The target is the outer-membrane lipoprotein LolB from Shewanella.

Target sequence: MNNLKRFTESIFSCIALSTLLFLGGCQTLPPADDLTPITVSHPDQAKAWELQGKLAIKTPEDKLSANLYWRHSEERDELTLTTMLGTTVLTLEATPNSAHLHIDGKDFKDNNAQDLLERVSGWSIPLADLPLWITGQIGSQDRVLSRDSKANPKQLINDQTPPSWVVEFLSWQLQSGAHIPHQLKLERGDLQLKLQINQWQALGKATIMIGEKP

Starting nanobody, numbered sequentially along the chain: EVQLLESGGGLVQAGDSLRLSCAASGRTDGILTMGWFRQAPGKEREFVAAILFLADNTYYADSVKGRFTISRDNAKNTVYLQMNSLKPEDTAIYYCAASERLGFGSISKLSEWDYWGQGTQVTVSS

The predicted pose of the binder on its target:
Amino acid sequence: MNNLKRFTESIFSCIALSTLLFLGGCQTLPPADDLTPITVSHPDQAKAWELQGKLAIKTPEDKLSANLYWRHSEERDELTLTTMLGTTVLTLEATPNSAHLHIDGKDFKDNNAQDLLERVSGWSIPLADLPLWITGQIGSQDRVLSRDSKANPKQLINDQTPPSWVVEFLSWQLQSGAHIPHQLKLERGDLQLKLQINQWQALGKATIMIGEKP
Amino acid sequence: EVQLLESGGGLVQAGDSLRLSCAASGRTDGILTMGWFRQAPGKEREFVAAILFLADNTYYADSVKGRFTISRDNAKNTVYLQMNSLKPEDTAIYYCAASERLGFGSISKLSEWDYWGQGTQVTVSS
């Protein structure tokens, strides 16, 4: 009798622990693609990722703060800005050949996301470089101006499209096993962007067996 | 084409209030920002207030902050300027303006605004 009771208690403990592990592993999985959470040692190993954080935009006449969700892959970008109360105010969906912005119940479409963003924002944001900067990576057209005592980039400049972008990496963190920025500031002329990255989850493709759809 | 029609101007005494309205009509689907400018006699047109359709953020010139309030009706392309504690220095033609941009440029630059109304006169006597 006592051995059976101990055995059943041991079985229940293992089940409860296994259930908690499964629940923790499922909370960030995307529904619409074959990308799954992975661990990386450097951000360049993550060709796809999800980001949650805060964005502040400042100009001489205007200041905006929002919560940012960004799902990035080589094939698609999905950005959502929400109010501090959680109401969605902007969504942007982009592929290499299409862009769709939804704001205020209105839809804007273009074949090119950079052109669409410039039209509605007034800034030439280099779309290929922004994912790199947010993860602390240096693009081929970037020049590192300074590094901190741990050799992390501290300030870089991109002058491909005048006026130049200046990026400052204010603090760093460990996310998905990779060393990435926690806070960064981007400046171009009178425009200032500040990002705080609260979560960054690296994503990778699952193994695909012959005959399975992607 | 977008058309902007202002209303609500008039003659009032110092310390009074007025409410201006601007209704947008036509092809309004591209509008992301609306605002108000004013032009006093012998002066250049100057920024007063704006409402950005991104989260309904508002911005005011320093000279009107705390006295003027911009708002909009989300079901209509209509914005309002509530003007309280009016001063003789507020005497001007008030122009409604609209932009197809999110308002992250220089809001005070006239060239950033795509559409303009005809204006409505506000006169504040001592």

Every structure and binding effect here is computed rather than measured.

The first mutant carries G30K in CDR1 and N57K in CDR2. In the starting design, which is our incumbent, G30 only grazes target F108 and N57 only grazes target L64. For this pair, the model expects binding to fall sharply. No reliable pose emerges, so we cannot say which lysine is responsible, and the incumbent stays.

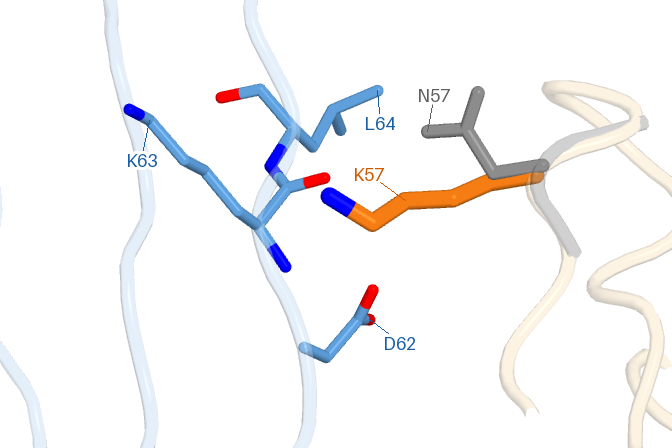
N57K is overlaid on the incumbent's pose near target D62, K63 and L64, with the old side chain gray, the new one orange and target residues blue. Dashes in these pictures mark polar contacts in a single prediction; some don't hold up in repeat predictions, and the text doesn't count them.

Next come Y59L in CDR2 and L102V in CDR3. Y59 rests against target D62, while L102 lies against target V120 and shares a backbone hydrogen bond with it. Incorporating both is predicted to reduce affinity greatly, leaving no dependable pose. Losing the aromatic ring could matter, as could putting a shorter, β-branched side chain beside that hydrogen bond, but the two effects are not separated.

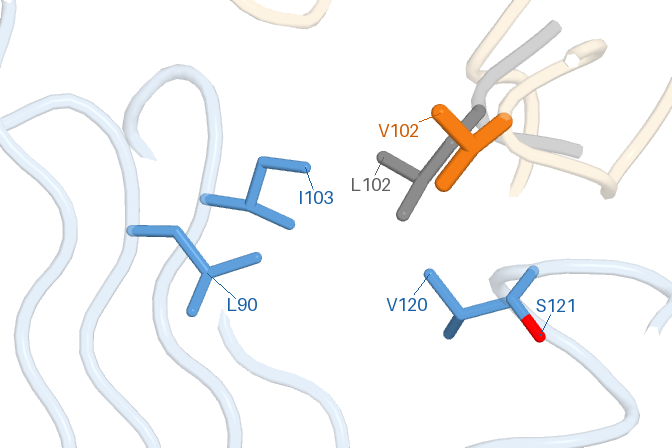
L102V is shown with target L90, I103, V120 and S121.

Now G30K is made alone, replacing the glycine that skims target F108. This mutant's predicted affinity is far lower than the incumbent's, and its placement is uncertain. G30K is therefore enough to harm the starting sequence. The contacts do not explain why, though replacing a flexible glycine can change the shape a loop prefers.

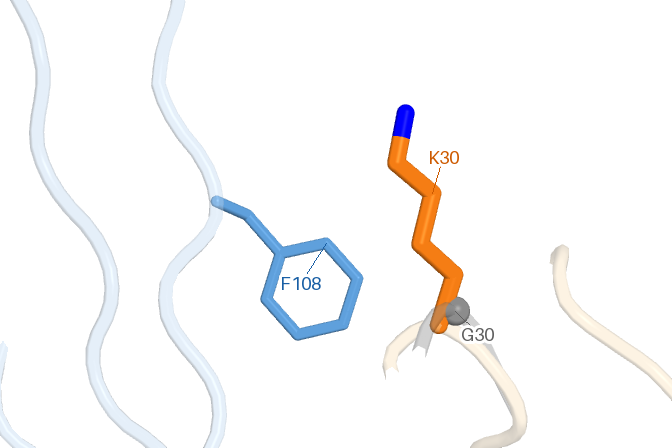
G30K is overlaid on the incumbent's pose beside target F108.

A55G removes the methyl group from a CDR2 residue that lightly touches target T83 and V89. The predicted call is much weaker binding, with no convincing pose. Such faint contacts hardly account for the loss, so perhaps the added backbone freedom unsettles CDR2 in this sequence.

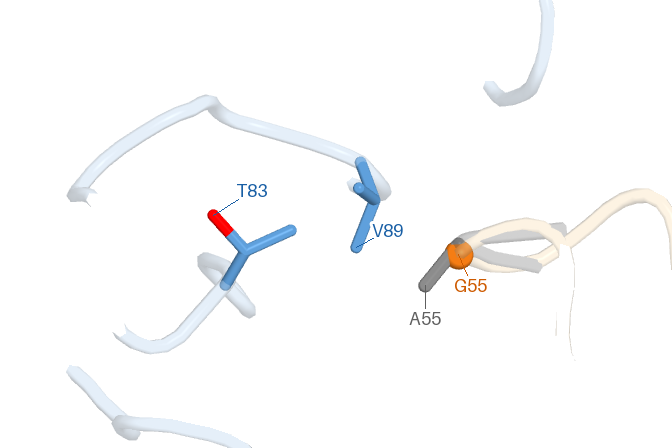
A55G is overlaid on the incumbent's pose near target T83 and V89.

G30K returns with S106T in CDR3. G30 brushes target F108, and S106 hydrogen-bonds to target E61. Together the changes greatly increase the binder's predicted affinity, and this mutant becomes the incumbent.

K30 now lies against target F108, as the long hydrocarbon stem of a lysine can do with an aromatic ring. T106 gives up the E61 bond and only grazes target D62, while binder F104 gains contacts with target K58, T59 and K63. Since G30K alone fares badly, adding S106T makes the difference, possibly by reseating CDR3. We cannot tell whether the threonine would help without the lysine.

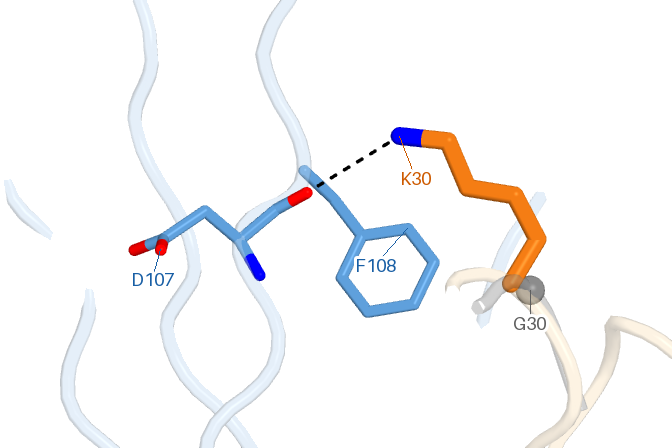
G30K is shown with target D107 and F108.

Consider L54E in CDR2 with S108R in CDR3. L54 nestles among target L64, V89 and L90, and S108 hydrogen-bonds to target E61. The pair is expected to worsen binding severely, and no trustworthy pose remains. Pressing a carboxylate into a nonpolar patch is a likely cost, because it must shed water with little in return, although the bulky arginine may contribute.

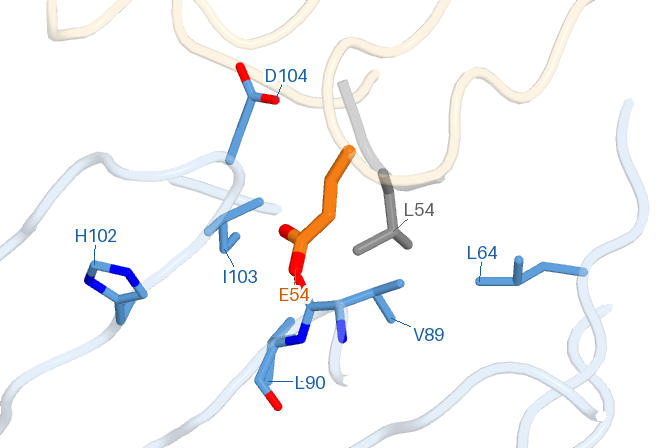
L54E is overlaid on the incumbent's pose near target L64, V89, L90 and I103.

L54T changes only that leucine, with its contacts to target L64, V89 and L90. Here the model expects binding to fall steeply and cannot place the binder reliably. Threonine is uncharged, so this position can be spoiled without adding a charge. It is probably too short and polar to cover these hydrophobic strand residues.

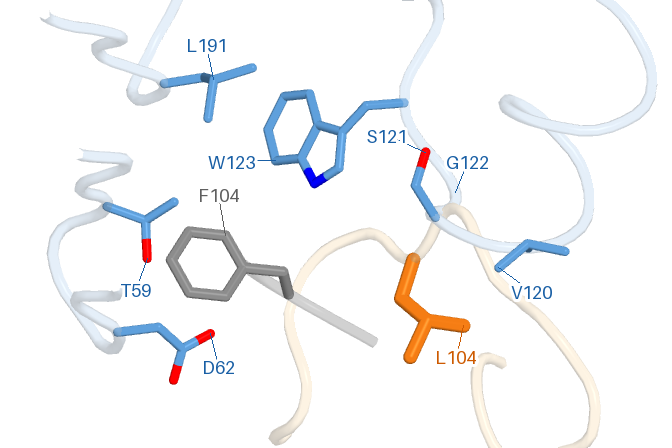
F104L is overlaid on the incumbent's pose near target T59, D62, V120 and W123.

Ahead of L54T in the order of testing, and directly after L54E with S108R, comes K30L with F104L, made on the same incumbent. K30 leans on target F108. In CDR3, F104 contacts target I57, K58, T59, D62, K63 and L64 and makes a backbone hydrogen bond to target W123. Incorporating the two leucines is predicted to cut affinity heavily, with no settled pose. Leucine may fail to replace the broad ring of F104, but the loss of K30 could also be responsible.

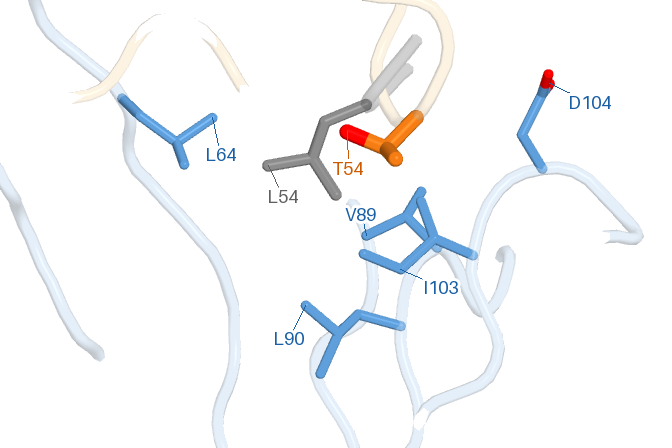
L54T is overlaid on the incumbent's pose near target L64, V89 and L90.

The next mutant combines F53H in CDR2 with I107Q in CDR3. F53 sits against target D104, and I107 has only glancing contact with target E61 and D62. Predicted affinity is far lower than the incumbent's, and the pose is unresolved. Both substitutions make a hydrophobic side chain more polar. The closer contact makes F53 the natural suspect, but it is not isolated.

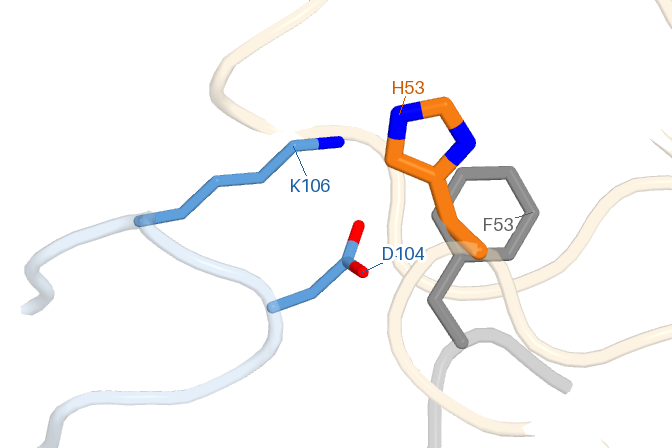
F53H is overlaid on the incumbent's pose near target D104 and K106.

F53L with S108N again alters the ring beside target D104, along with the serine bonded to target E61. The predicted call is a large loss of binding, without a credible pose. Both mutants lacking F53 fit a need for its phenyl ring, yet each carries a second substitution that could explain the result.

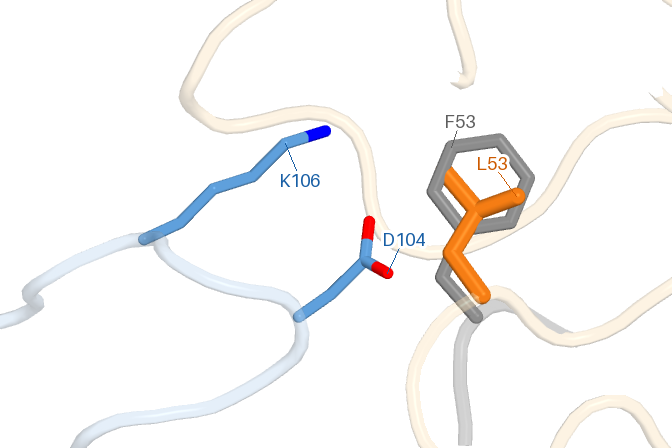
F53L is overlaid on the incumbent's pose near target D104 and K106.

L54I is paired with S111D in CDR3. L54 touches target L64, V89 and L90, whereas S111 has no lasting target contact. These changes decrease the binder's predicted affinity, so the incumbent stands. I54 keeps only V89, D111 makes no steady contact, and binder L102 picks up target I103. Isoleucine is just as hydrophobic as leucine but branches nearer the backbone, which suggests that shape matters here too. An effect of the new charge remains possible.

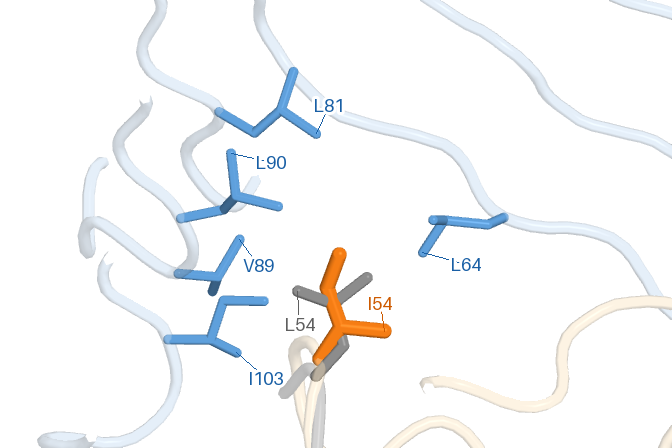
L54I is shown with target L64, L81, V89, L90 and I103.

Consider R101K with G105R, both in CDR3. R101 lies along the target's helical R119 and V120, and G105 makes a backbone hydrogen bond to target D62. The pair is expected to worsen binding greatly, and no reliable pose is found. An arginine near an aspartate looks attractive, but position 105 may lack room for it or need a backbone shape that suits glycine. R101K may share the blame.

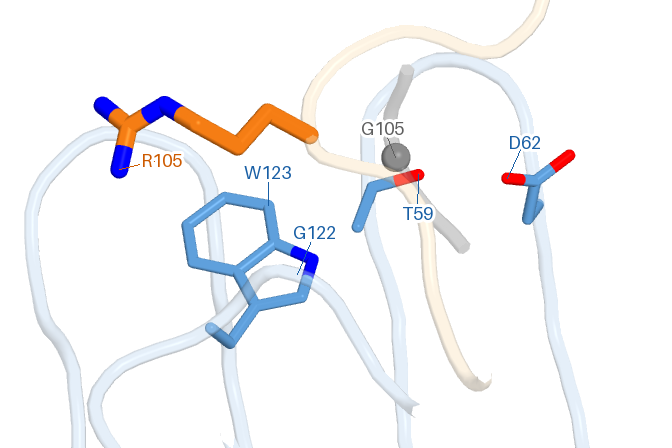
G105R is overlaid on the incumbent's pose near target T59, D62, G122 and W123.

A55G now appears with G103L in CDR3. In the incumbent, A55 rests on target V89 and G103 skims target D62 and S121. For this pair, the model expects binding to rise, and both substitutions are carried forward.

G55 only brushes target V89, and L103 only brushes target D62. Elsewhere, binder N57 settles against target L64, and framework R72 comes close to the like-charged target K106. These contacts do not clearly explain the gain, which may reflect a small adjustment of the loops. A55G alone is damaging in the starting sequence, so its effect may depend on G103L or on the substitutions already kept.

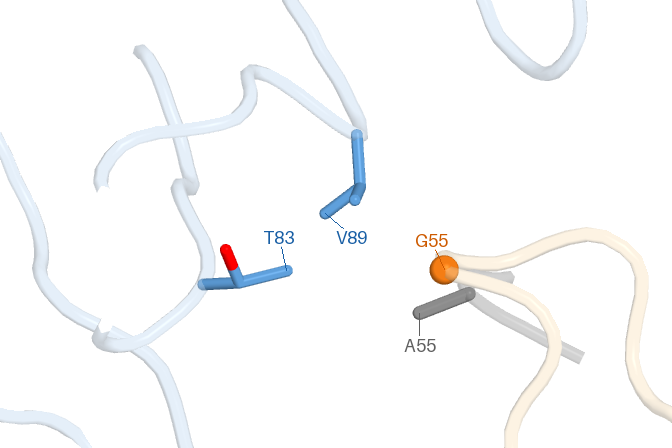
A55G is shown with target T83 and V89.

N57K is then made alone, replacing the asparagine that lies against target L64. Incorporating it is predicted to boost affinity, and this mutant becomes the incumbent. K57 forms a salt bridge with target D62, a plausible source of the gain, since lysine offers both reach and the opposite charge.

Other contacts also change. Binder K30 hydrogen-bonds to the backbone of target D107, binder Y59 hydrogen-bonds to target D62, and binder F104 gains packing with target W123 while losing target K58. Binder R101 leaves target R119, and binder R72 is no longer close to target K106.

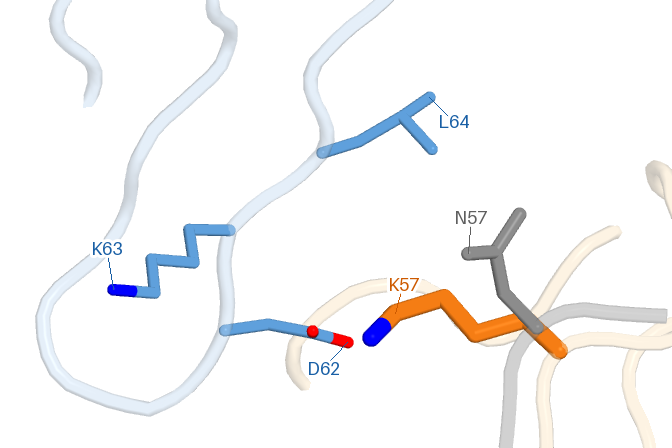
N57K is shown with target D62, K63 and L64.

Y59W and G105A change two partners of target D62. Y59 both rests against it and hydrogen-bonds to it, and G105 bonds to it through the backbone. This mutant's predicted affinity is far below the incumbent's, with no dependable pose. Tryptophan removes the tyrosine hydroxyl and adds bulk, while alanine may crowd or bend the loop at 105. Either could disrupt the arrangement around D62.

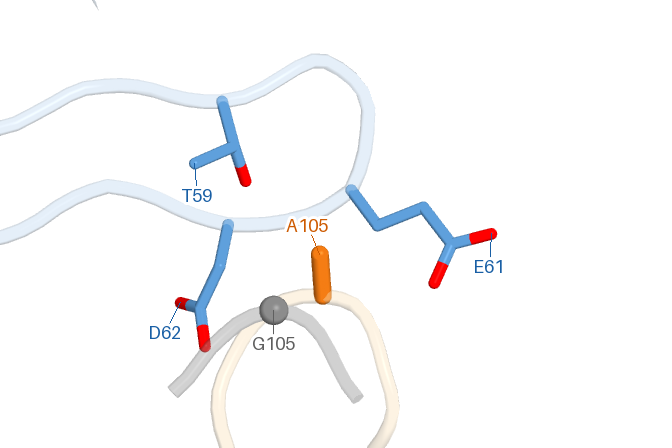
G105A is overlaid on the incumbent's pose near target T59, E61 and D62.

F104R replaces the ring that sits among target I57, T59, D62, K63, L64 and W123. The predicted call is much weaker binding, and the pose shifts. R104 hydrogen-bonds to the backbone of target S121 and lies against target G122 and W123. Binder L32 now meets target V120, and binder L54 meets target I103 and D104. Meanwhile, binder K30 loses target D107 and F108, and binder I31 loses its backbone bond to target K106. The ring probably anchors the whole binder in a way that a flexible, charged side chain cannot.

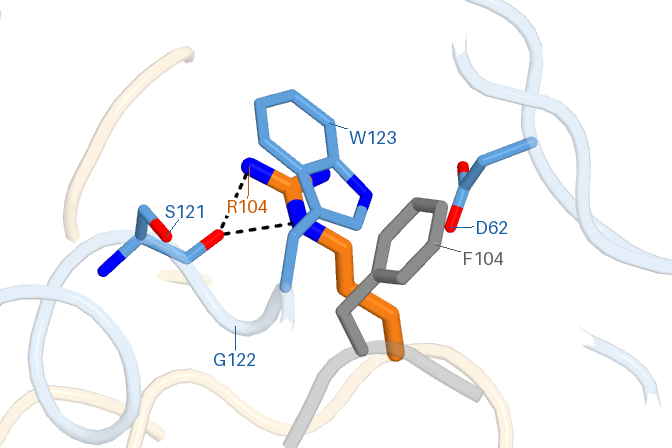
F104R is shown near target D62, S121, G122 and W123, with the old binder overlaid on the new pose.

The best design overall carries G30K, A55G, N57K, G103L and S106T. It is predicted to bind far better than the start, and its interface is modelled with confidence.

Final sequence: EVQLLESGGGLVQAGDSLRLSCAASGRTDKILTMGWFRQAPGKEREFVAAILFLGDKTYYADSVKGRFTISRDNAKNTVYLQMNSLKPEDTAIYYCAASERLLFGTISKLSEWDYWGQGTQVTVSS

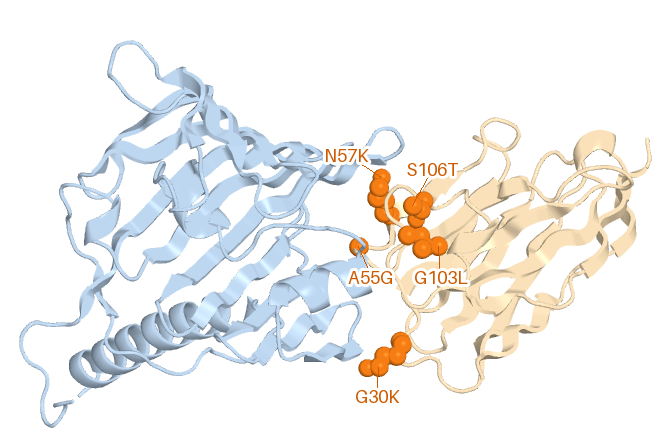
The whole final complex is shown with the target pale blue, the binder pale orange and the side chains that differ from the start as orange spheres.

Against LolB, the predictions favor well-fitted hydrophobic anchors: a phenyl ring at binder position 104, among target I57, L64 and W123, and a leucine at 54, over target V89 and L90. They also favor surrounding target D62 with a lysine at 57, a tyrosine at 59 and a glycine backbone at 105. Single substitutions support the choices at 54, 57 and 104, whereas the evidence at 59 and 105 comes from pairs.

Around this core, the favored design sets K30 and L32 against target F108, F53 and the salt-bridging R72 against target D104, and R101 and L102 along target V120 and S121. Backbone hydrogen bonds tie binder I31 to target K106 and binder L102 to target V120. The predictions favor keeping K30 with T106 and G55 with L103, the combinations in which they help. They argue against arginine at 104 and polar or β-branched residues at 54 and, less certainly, against replacing F53 or adding a side chain at 105.